# Side-chain swaps in a nanobody directed at a cold-shock protein

A glycine was the most distinctive residue of the site on this target, a cold-shock protein from unclassified Acidobacteriota. With no side chain to shield it, its backbone lay open to several residues of the starting nanobody. All structures and outcomes described here were computed, and none was measured.

Target sequence: MNATIQQMHRDRGTGSLIGEDGKTYTFRRNAVRDGWFHDLSEGATVTFDAAEPHEKLEAVRVRLVRP

Starting nanobody: QVQLQESGGGLVQAGGSLRLSCKASGIILSTYWNTWYRQAPGKERELVALILTDGKINTVDSVKGRFTISRDNVQNTVYLEMNNLKPEDTAVYYCNANNLRRGLSYWGQGTQVTVSS

The predicted pose of the binder on its target:
Amino acid sequence: MNATIQQMHRDRGTGSLIGEDGKTYTFRRNAVRDGWFHDLSEGATVTFDAAEPHEKLEAVRVRLVRP
Amino acid sequence: QVQLQESGGGLVQAGGSLRLSCKASGIILSTYWNTWYRQAPGKERELVALILTDGKINTVDSVKGRFTISRDNVQNTVYLEMNNLKPEDTAVYYCNANNLRRGLSYWGQGTQVTVSS
Repeated sequence: MNATIQQMHRDRGTGSLIGEDGKTYTFRRNAVRDGWFHDLSEGATVTFDAAEPHEKLEAVRVRLVRP
Repeated sequence: QVQLQESGGGLVQAGGSLRLSCKASGIILSTYWNTWYRQAPGKERELVALILTDGKINTVDSVKGRFTISRDNVQNTVYLEMNNLKPEDTAVYYCNANNLRRGLSYWGQGTQVTVSS
């Protein structure tokens, strides 16, 4: 699913994103793939998978979409 | 050449109102996600409100009922109507246009909003 970065909490190594489903998901540094957590910024586009259980609204396999 | 230009910021007393504008050139805003972010001194930038390509709106809880995002497709402009402003709303406000399929993201330069008590 595609999403935009809503906010980075760089001091905690976490972030939030809004997916195309309109839901807010959280992610940790270790969920980032094919790049570095510190390269993500607010307003960037990522792809992600919703972690199971889906009701927790956690994102995994977070990847920066490059133009 | 893509350009986003914010305007409408300024100094206002608590309880007051402002309307921010973001005029775009070089892209058609309605084909992008249009977002207002803000950044207060010493804090991370945060999303405030967004309007999707289909016109659906999402607003963060801290400003829900006080801030309204809208888009004028004829003027290629997105707005943030801010009512009942509080000192904690003091920040630089940025507009962003994001094409989620292409990873294209454009930013304005920001407009300062200062809310005095």

Numbering runs sequentially along each chain and follows no antibody scheme. The glycine, target G43, was met by framework residues Y37 and W107 and by CDR3 residues N98 and S105. Elsewhere, binder W33 rested on target T4 and E20, binder L47 and L50 covered target I18, and binder E44 formed a salt bridge with target R10. Each variant was made from the running best, initially this starting design, and compared with it.

## 1. N98Q

Binder N98, in CDR3, hydrogen-bonded to target T4 and T45 and to the G43 backbone. With N98Q, the modelled complex seemed just as tightly bound. Glutamine kept those bonds and added one to the backbone of target A44. The site apparently accepted a longer amide without profiting from it, and the starting design remained the running best.

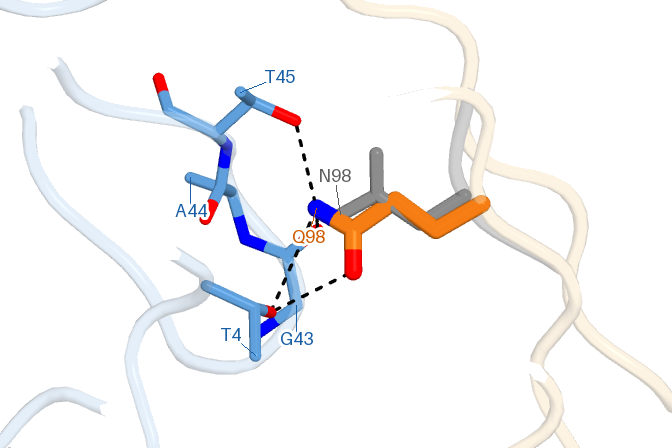
N98Q near target T4, G43, A44 and T45, with the old side chain gray, the new one orange and target residues blue. Only one of the repeated predictions is pictured each time, with dashes for its possible hydrogen bonds; the text goes by what most predictions agree on, which may be fewer bonds.

## 2. S105L

Binder S105, also in CDR3, hydrogen-bonded to the target G43 backbone. The short version for S105L: likely worse binding in the model. Leucine merely leaned on G43, and binder W107 lost its packing against target E42. A hydrophobic side chain may have suited this exposed backbone poorly, and the swap was dropped.

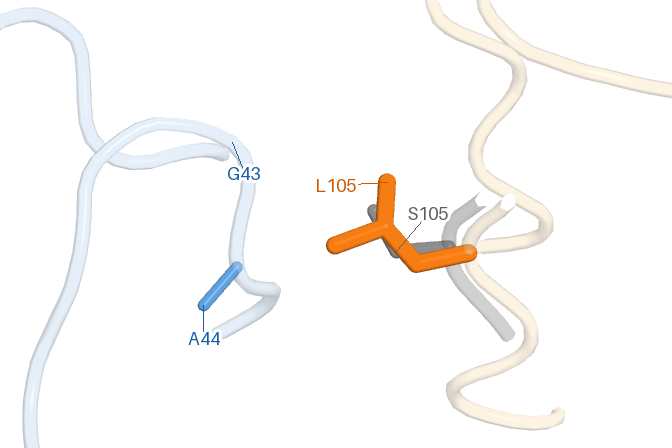
S105L beside target G43 and A44.

## 3. W33K/L50M

Binder W33, in CDR1, lay against target T4 and E20, while L50, in CDR2, touched target I18. The complex bearing W33K/L50M was predicted to be far looser than with the running best. No reliable binding arrangement emerged, and the pair was discarded. Losing the broad tryptophan ring is a plausible cause, but neither swap was tested alone.

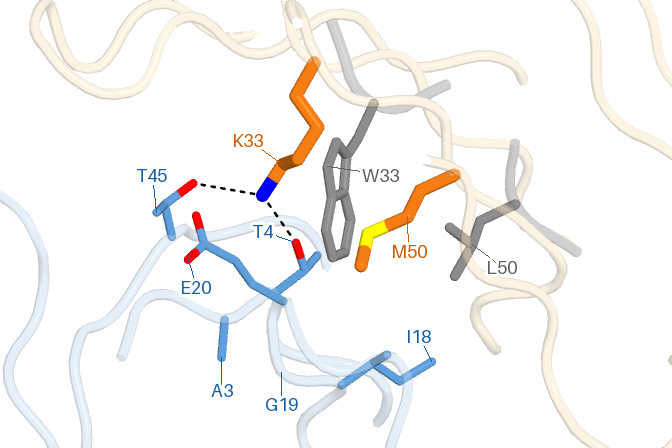
W33K/L50M with target T4, I18, E20 and their neighbours.

## 4. N98Y

This swap put tyrosine in place of the binder amide that linked target T4, T45 and G43. With N98Y applied, predicted binding was greatly reduced. The variant could not be placed dependably on the target and was set aside. A large, rigid ring probably could not fit where asparagine and glutamine had.

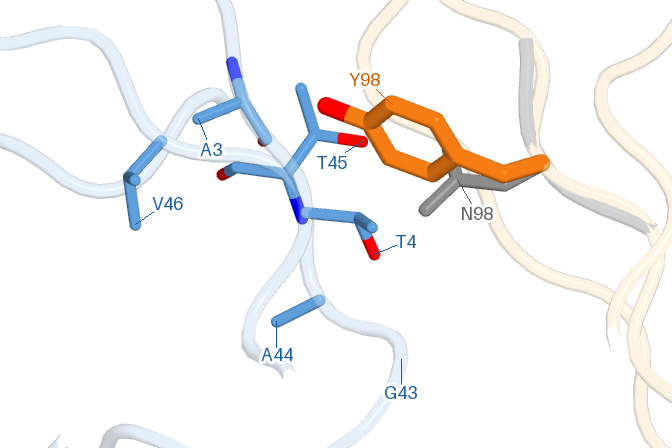
N98Y laid onto the earlier design's pose, near target T4, G43, A44 and T45.

## 5. L104G

Binder L104, in CDR3, rested on P67, the last residue of the target sequence. L104G left the computed affinity essentially unchanged. Glycine only grazed target T45, V65 and P67, while binder L100 shifted its packing from target N2 and A3 to T4. The leucine contact therefore seemed to be worth little, although the running best retained it.

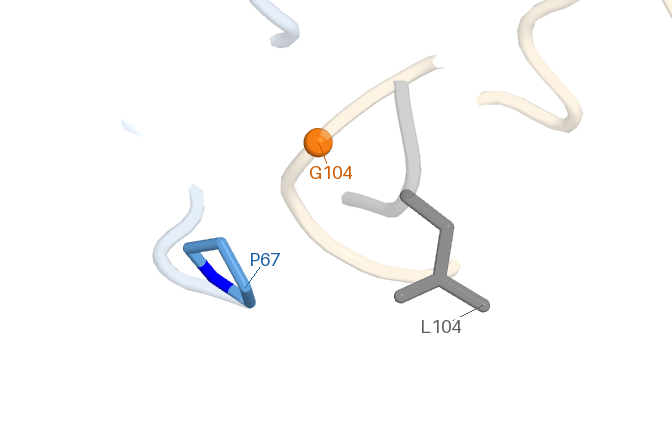
L104G beside target P67.

## 6. G103M

Binder G103, in CDR3, made only glancing contact with target T45, V65 and P67. The predicted consequence of G103M was weakened binding. Methionine settled against target V65, R66 and P67, but the hydrogen bonds from binder L100 to target N2 and from S105 to G43 disappeared, as did W107 packing on E42. The new side chain may have displaced the loop at a cost greater than its own contribution, so glycine stayed.

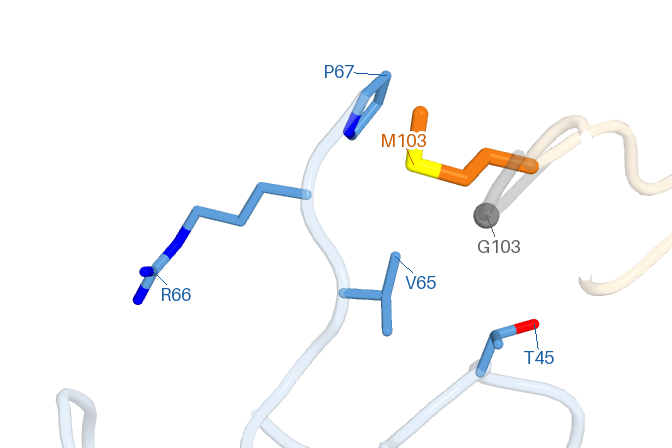
G103M with target T45, V65, R66 and P67.

## 7. L104I

Here the binder leucine resting on target P67 was exchanged for its isomer. With L104I, the modelled complex seemed about as tightly bound as before. Isoleucine scarcely reached P67, and binder S105 lost its bond to target G43, suggesting that neither contact was decisive alone. The running best did not change.

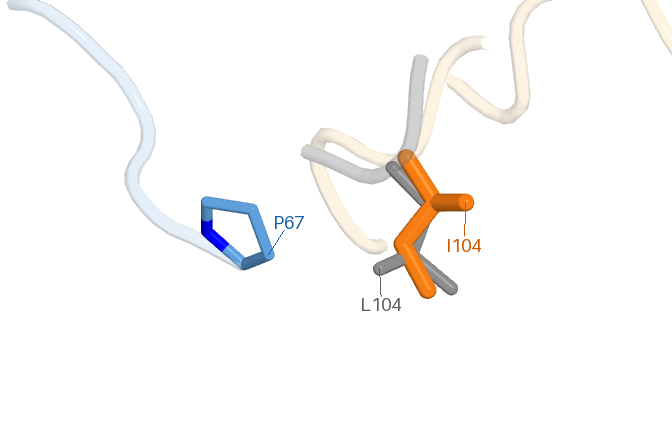
L104I beside target P67.

## 8. N96K/L104F

Binder N96, in CDR3, lightly brushed target G43, and L104 lay on target P67. The short version for N96K/L104F: much worse predicted binding. The model found no convincing placement, and neither swap was kept. Lysine may have crowded the region around G43, but its effect could not be separated from that of phenylalanine.

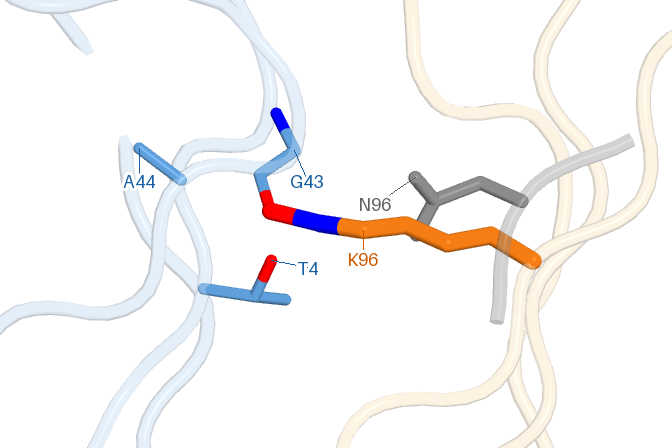
The N96K swap near target T4, G43 and A44.

## 9. L104N

The binder leucine against target P67 was next replaced by a polar residue of similar size. The modelled complex bearing L104N was likely tighter than with the running best. Asparagine made only slight contact with P67, so the contacts did not explain the gain. A small amide may have suited the loop's shape or its exposure to solvent. This variant became the running best.

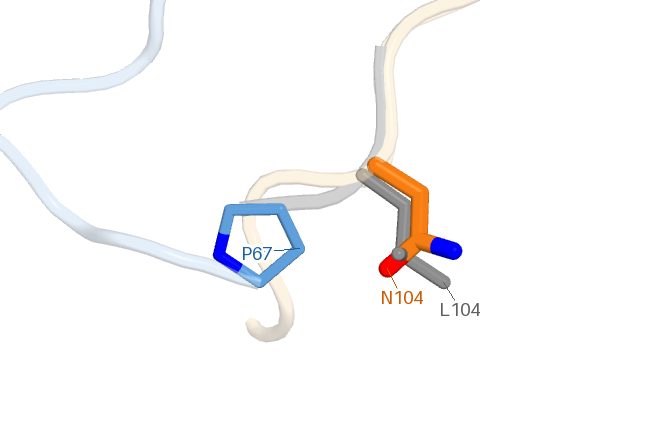
L104N beside target P67.

## 10. S105Y

Tyrosine replaced the binder serine that hydrogen-bonded to the target G43 backbone. With S105Y applied, binding was predicted to be reduced. The ring lay against target G43 and A44 without making that bond. As with leucine, largely nonpolar bulk seemed a poor match for this patch, and serine was retained.

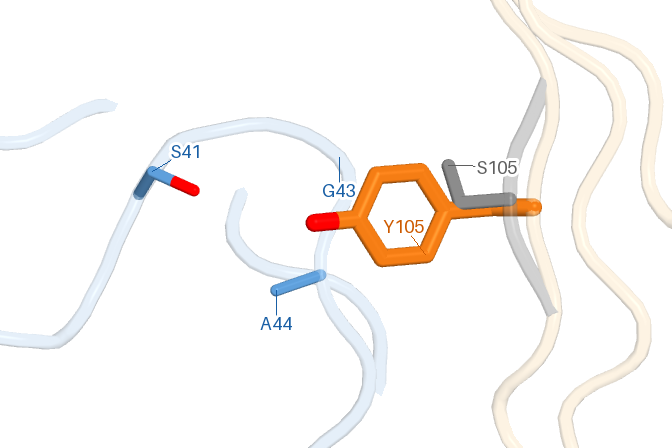
S105Y with target S41, G43 and A44.

## 11. R101F

Binder R101, in CDR3, formed a salt bridge with target E20. R101F lowered the computed affinity. Phenylalanine packed against target N2 and E20, but a neutral ring presumably could not replace a positive charge beside a carboxylate. The swap was not carried forward.

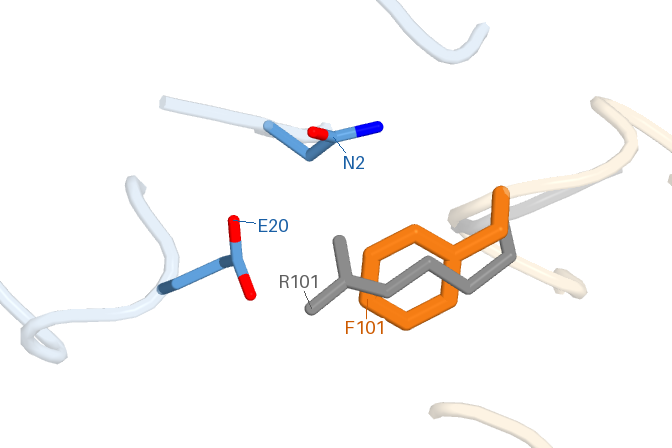
R101F near target N2 and E20.

## 12. N58F

Binder N58, in CDR2, hydrogen-bonded to the backbone of target G22. The predicted consequence of N58F was preserved binding. Phenylalanine gave up that bond and rested on target I18, and the hydrophobic contact may have roughly offset the loss. The running best kept its asparagine.

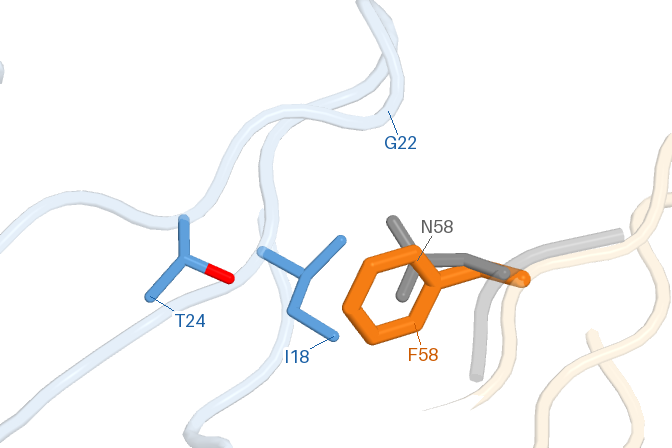
N58F with target I18, G22 and T24.

## 13. N98H

Histidine replaced the binder asparagine bonded to target T4, T45 and G43. With N98H, the modelled complex seemed far more loosely bound. Histidine bonded to and pressed against T4 and G43 but lost the bond to T45, and binder S105 lost its own bond to G43. Together with the glutamine and tyrosine results, this suggested that the position needed a flexible amide able to reach both threonines. The variant was discarded.

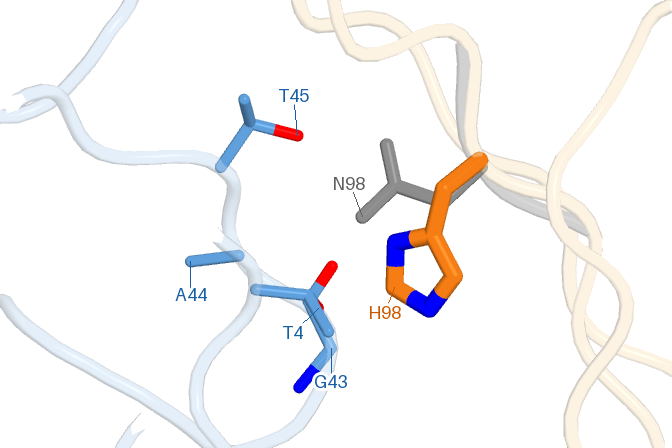
N98H near target T4, G43, A44 and T45.

## 14. R101D

This swap reversed the charge of the binder residue paired with target E20. The short version for R101D: much worse binding in the model. Aspartate held no lasting contact with the target, and the backbone of binder L100 lost its bond to target N2, although binder N58 gained packing on target I18. Repulsion from E20 would explain why aspartate fared worse than neutral phenylalanine. Arginine stayed.

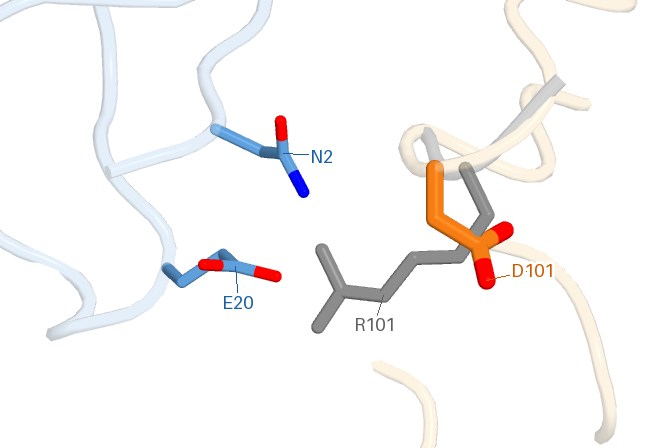
R101D with target N2 and E20.

## 15. N104R

Binder N104 in the running best only skimmed target P67. The complex bearing N104R was predicted to be looser than with the running best. Arginine also made little contact with P67, and binder S105 lost its bond to target G43. That bond had been lost without penalty in L104I, so arginine's length or charge may have mattered more. Asparagine was retained.

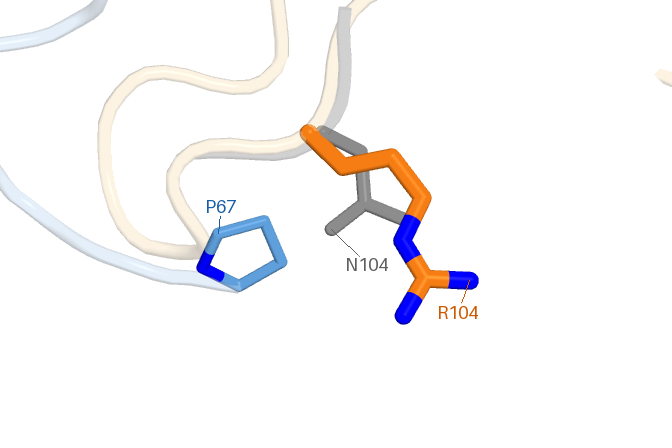
N104R beside target P67.

## 16. N99S

Binder N99, in CDR3, made marginal contact with target T45. With N99S applied, computed binding was reduced. Serine had no persistent target contact, while binder L100 gained packing on target E20. These small changes did not account for the result, though asparagine may have helped to shape the loop. The swap was dropped.

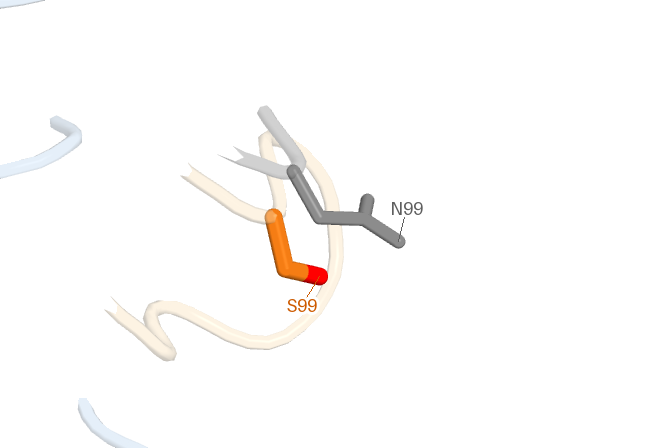
N99S, with no target residue close enough to be drawn.

## 17. L52Q

Binder L52, in CDR2, had no consistent contact with the target. L52Q raised the predicted affinity. Glutamine hydrogen-bonded to the backbone of target E20, and binder N58 gained packing on target I18. The amide probably engaged a backbone group that leucine could not, and this variant, carrying L52Q/L104N, became the running best.

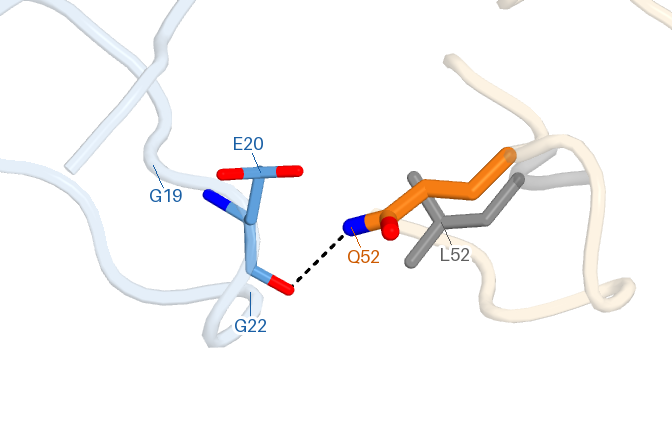
L52Q with target G19, E20 and G22.

## 18. N58T/S105Q

Binder N58 now touched target I18 and G22 and bonded to the G22 backbone, while S105 bonded to the target G43 backbone. The predicted consequence of N58T/S105Q was strengthened binding. Threonine kept the G22 bond and the I18 contact, whereas glutamine rested on G43 without serine's bond. Binder Q52 gained packing on target E20, and W33 lost contact with target G19.

Threonine's hydroxyl and methyl groups may have suited a spot bordered by both backbone and isoleucine, and polar glutamine may have been better tolerated than leucine or tyrosine. Neither swap was isolated, so the credit belonged to the pair, which was carried forward.

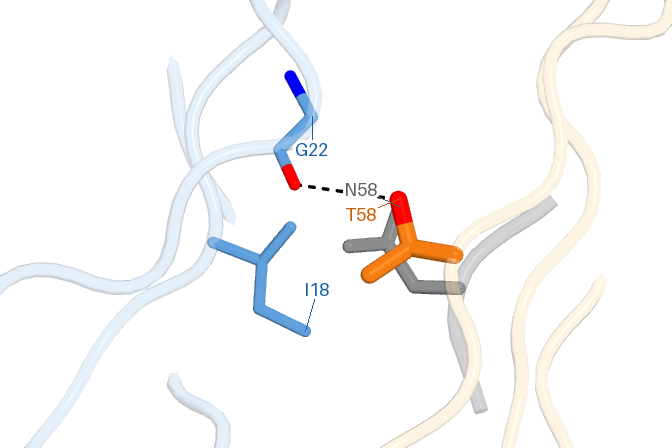
The N58T swap beside target I18 and G22.

## What the target wants from a binder

The best design overall carried L52Q/N58T/L104N/S105Q and was predicted, with a confidently modelled interface, to bind far better than the start.

Final nanobody: QVQLQESGGGLVQAGGSLRLSCKASGIILSTYWNTWYRQAPGKERELVALIQTDGKITTVDSVKGRFTISRDNVQNTVYLEMNNLKPEDTAVYYCNANNLRRGNQYWGQGTQVTVSS

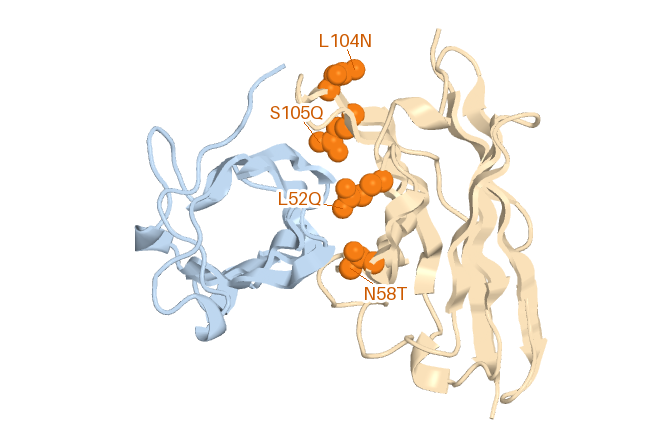
The whole final complex, with the target pale blue, the binder pale orange and side chains that differ from the start as orange spheres.

The predictions favored keeping an amide at binder position 98 to join target T4, T45 and G43, arginine at 101 for target E20, and G103 and N99 within CDR3. Binder W33 and L50 were best left in place, though they were only changed together. Binder Y37, E44, L47, L100 and W107 also carried the modelled interface but were never varied.

Predicted gains came from neutral polar side chains: glutamine at 52 for the target E20 backbone, asparagine at 104, and threonine at 58 together with glutamine at 105. The predictions argued against rings at 98, a neutral ring or especially an acid at 101, methionine at 103, arginine at 104, nonpolar bulk at 105, and the N96K/L104F pair. Overall, they favored polar groups matched to the target's backbone and threonines over added hydrophobic packing.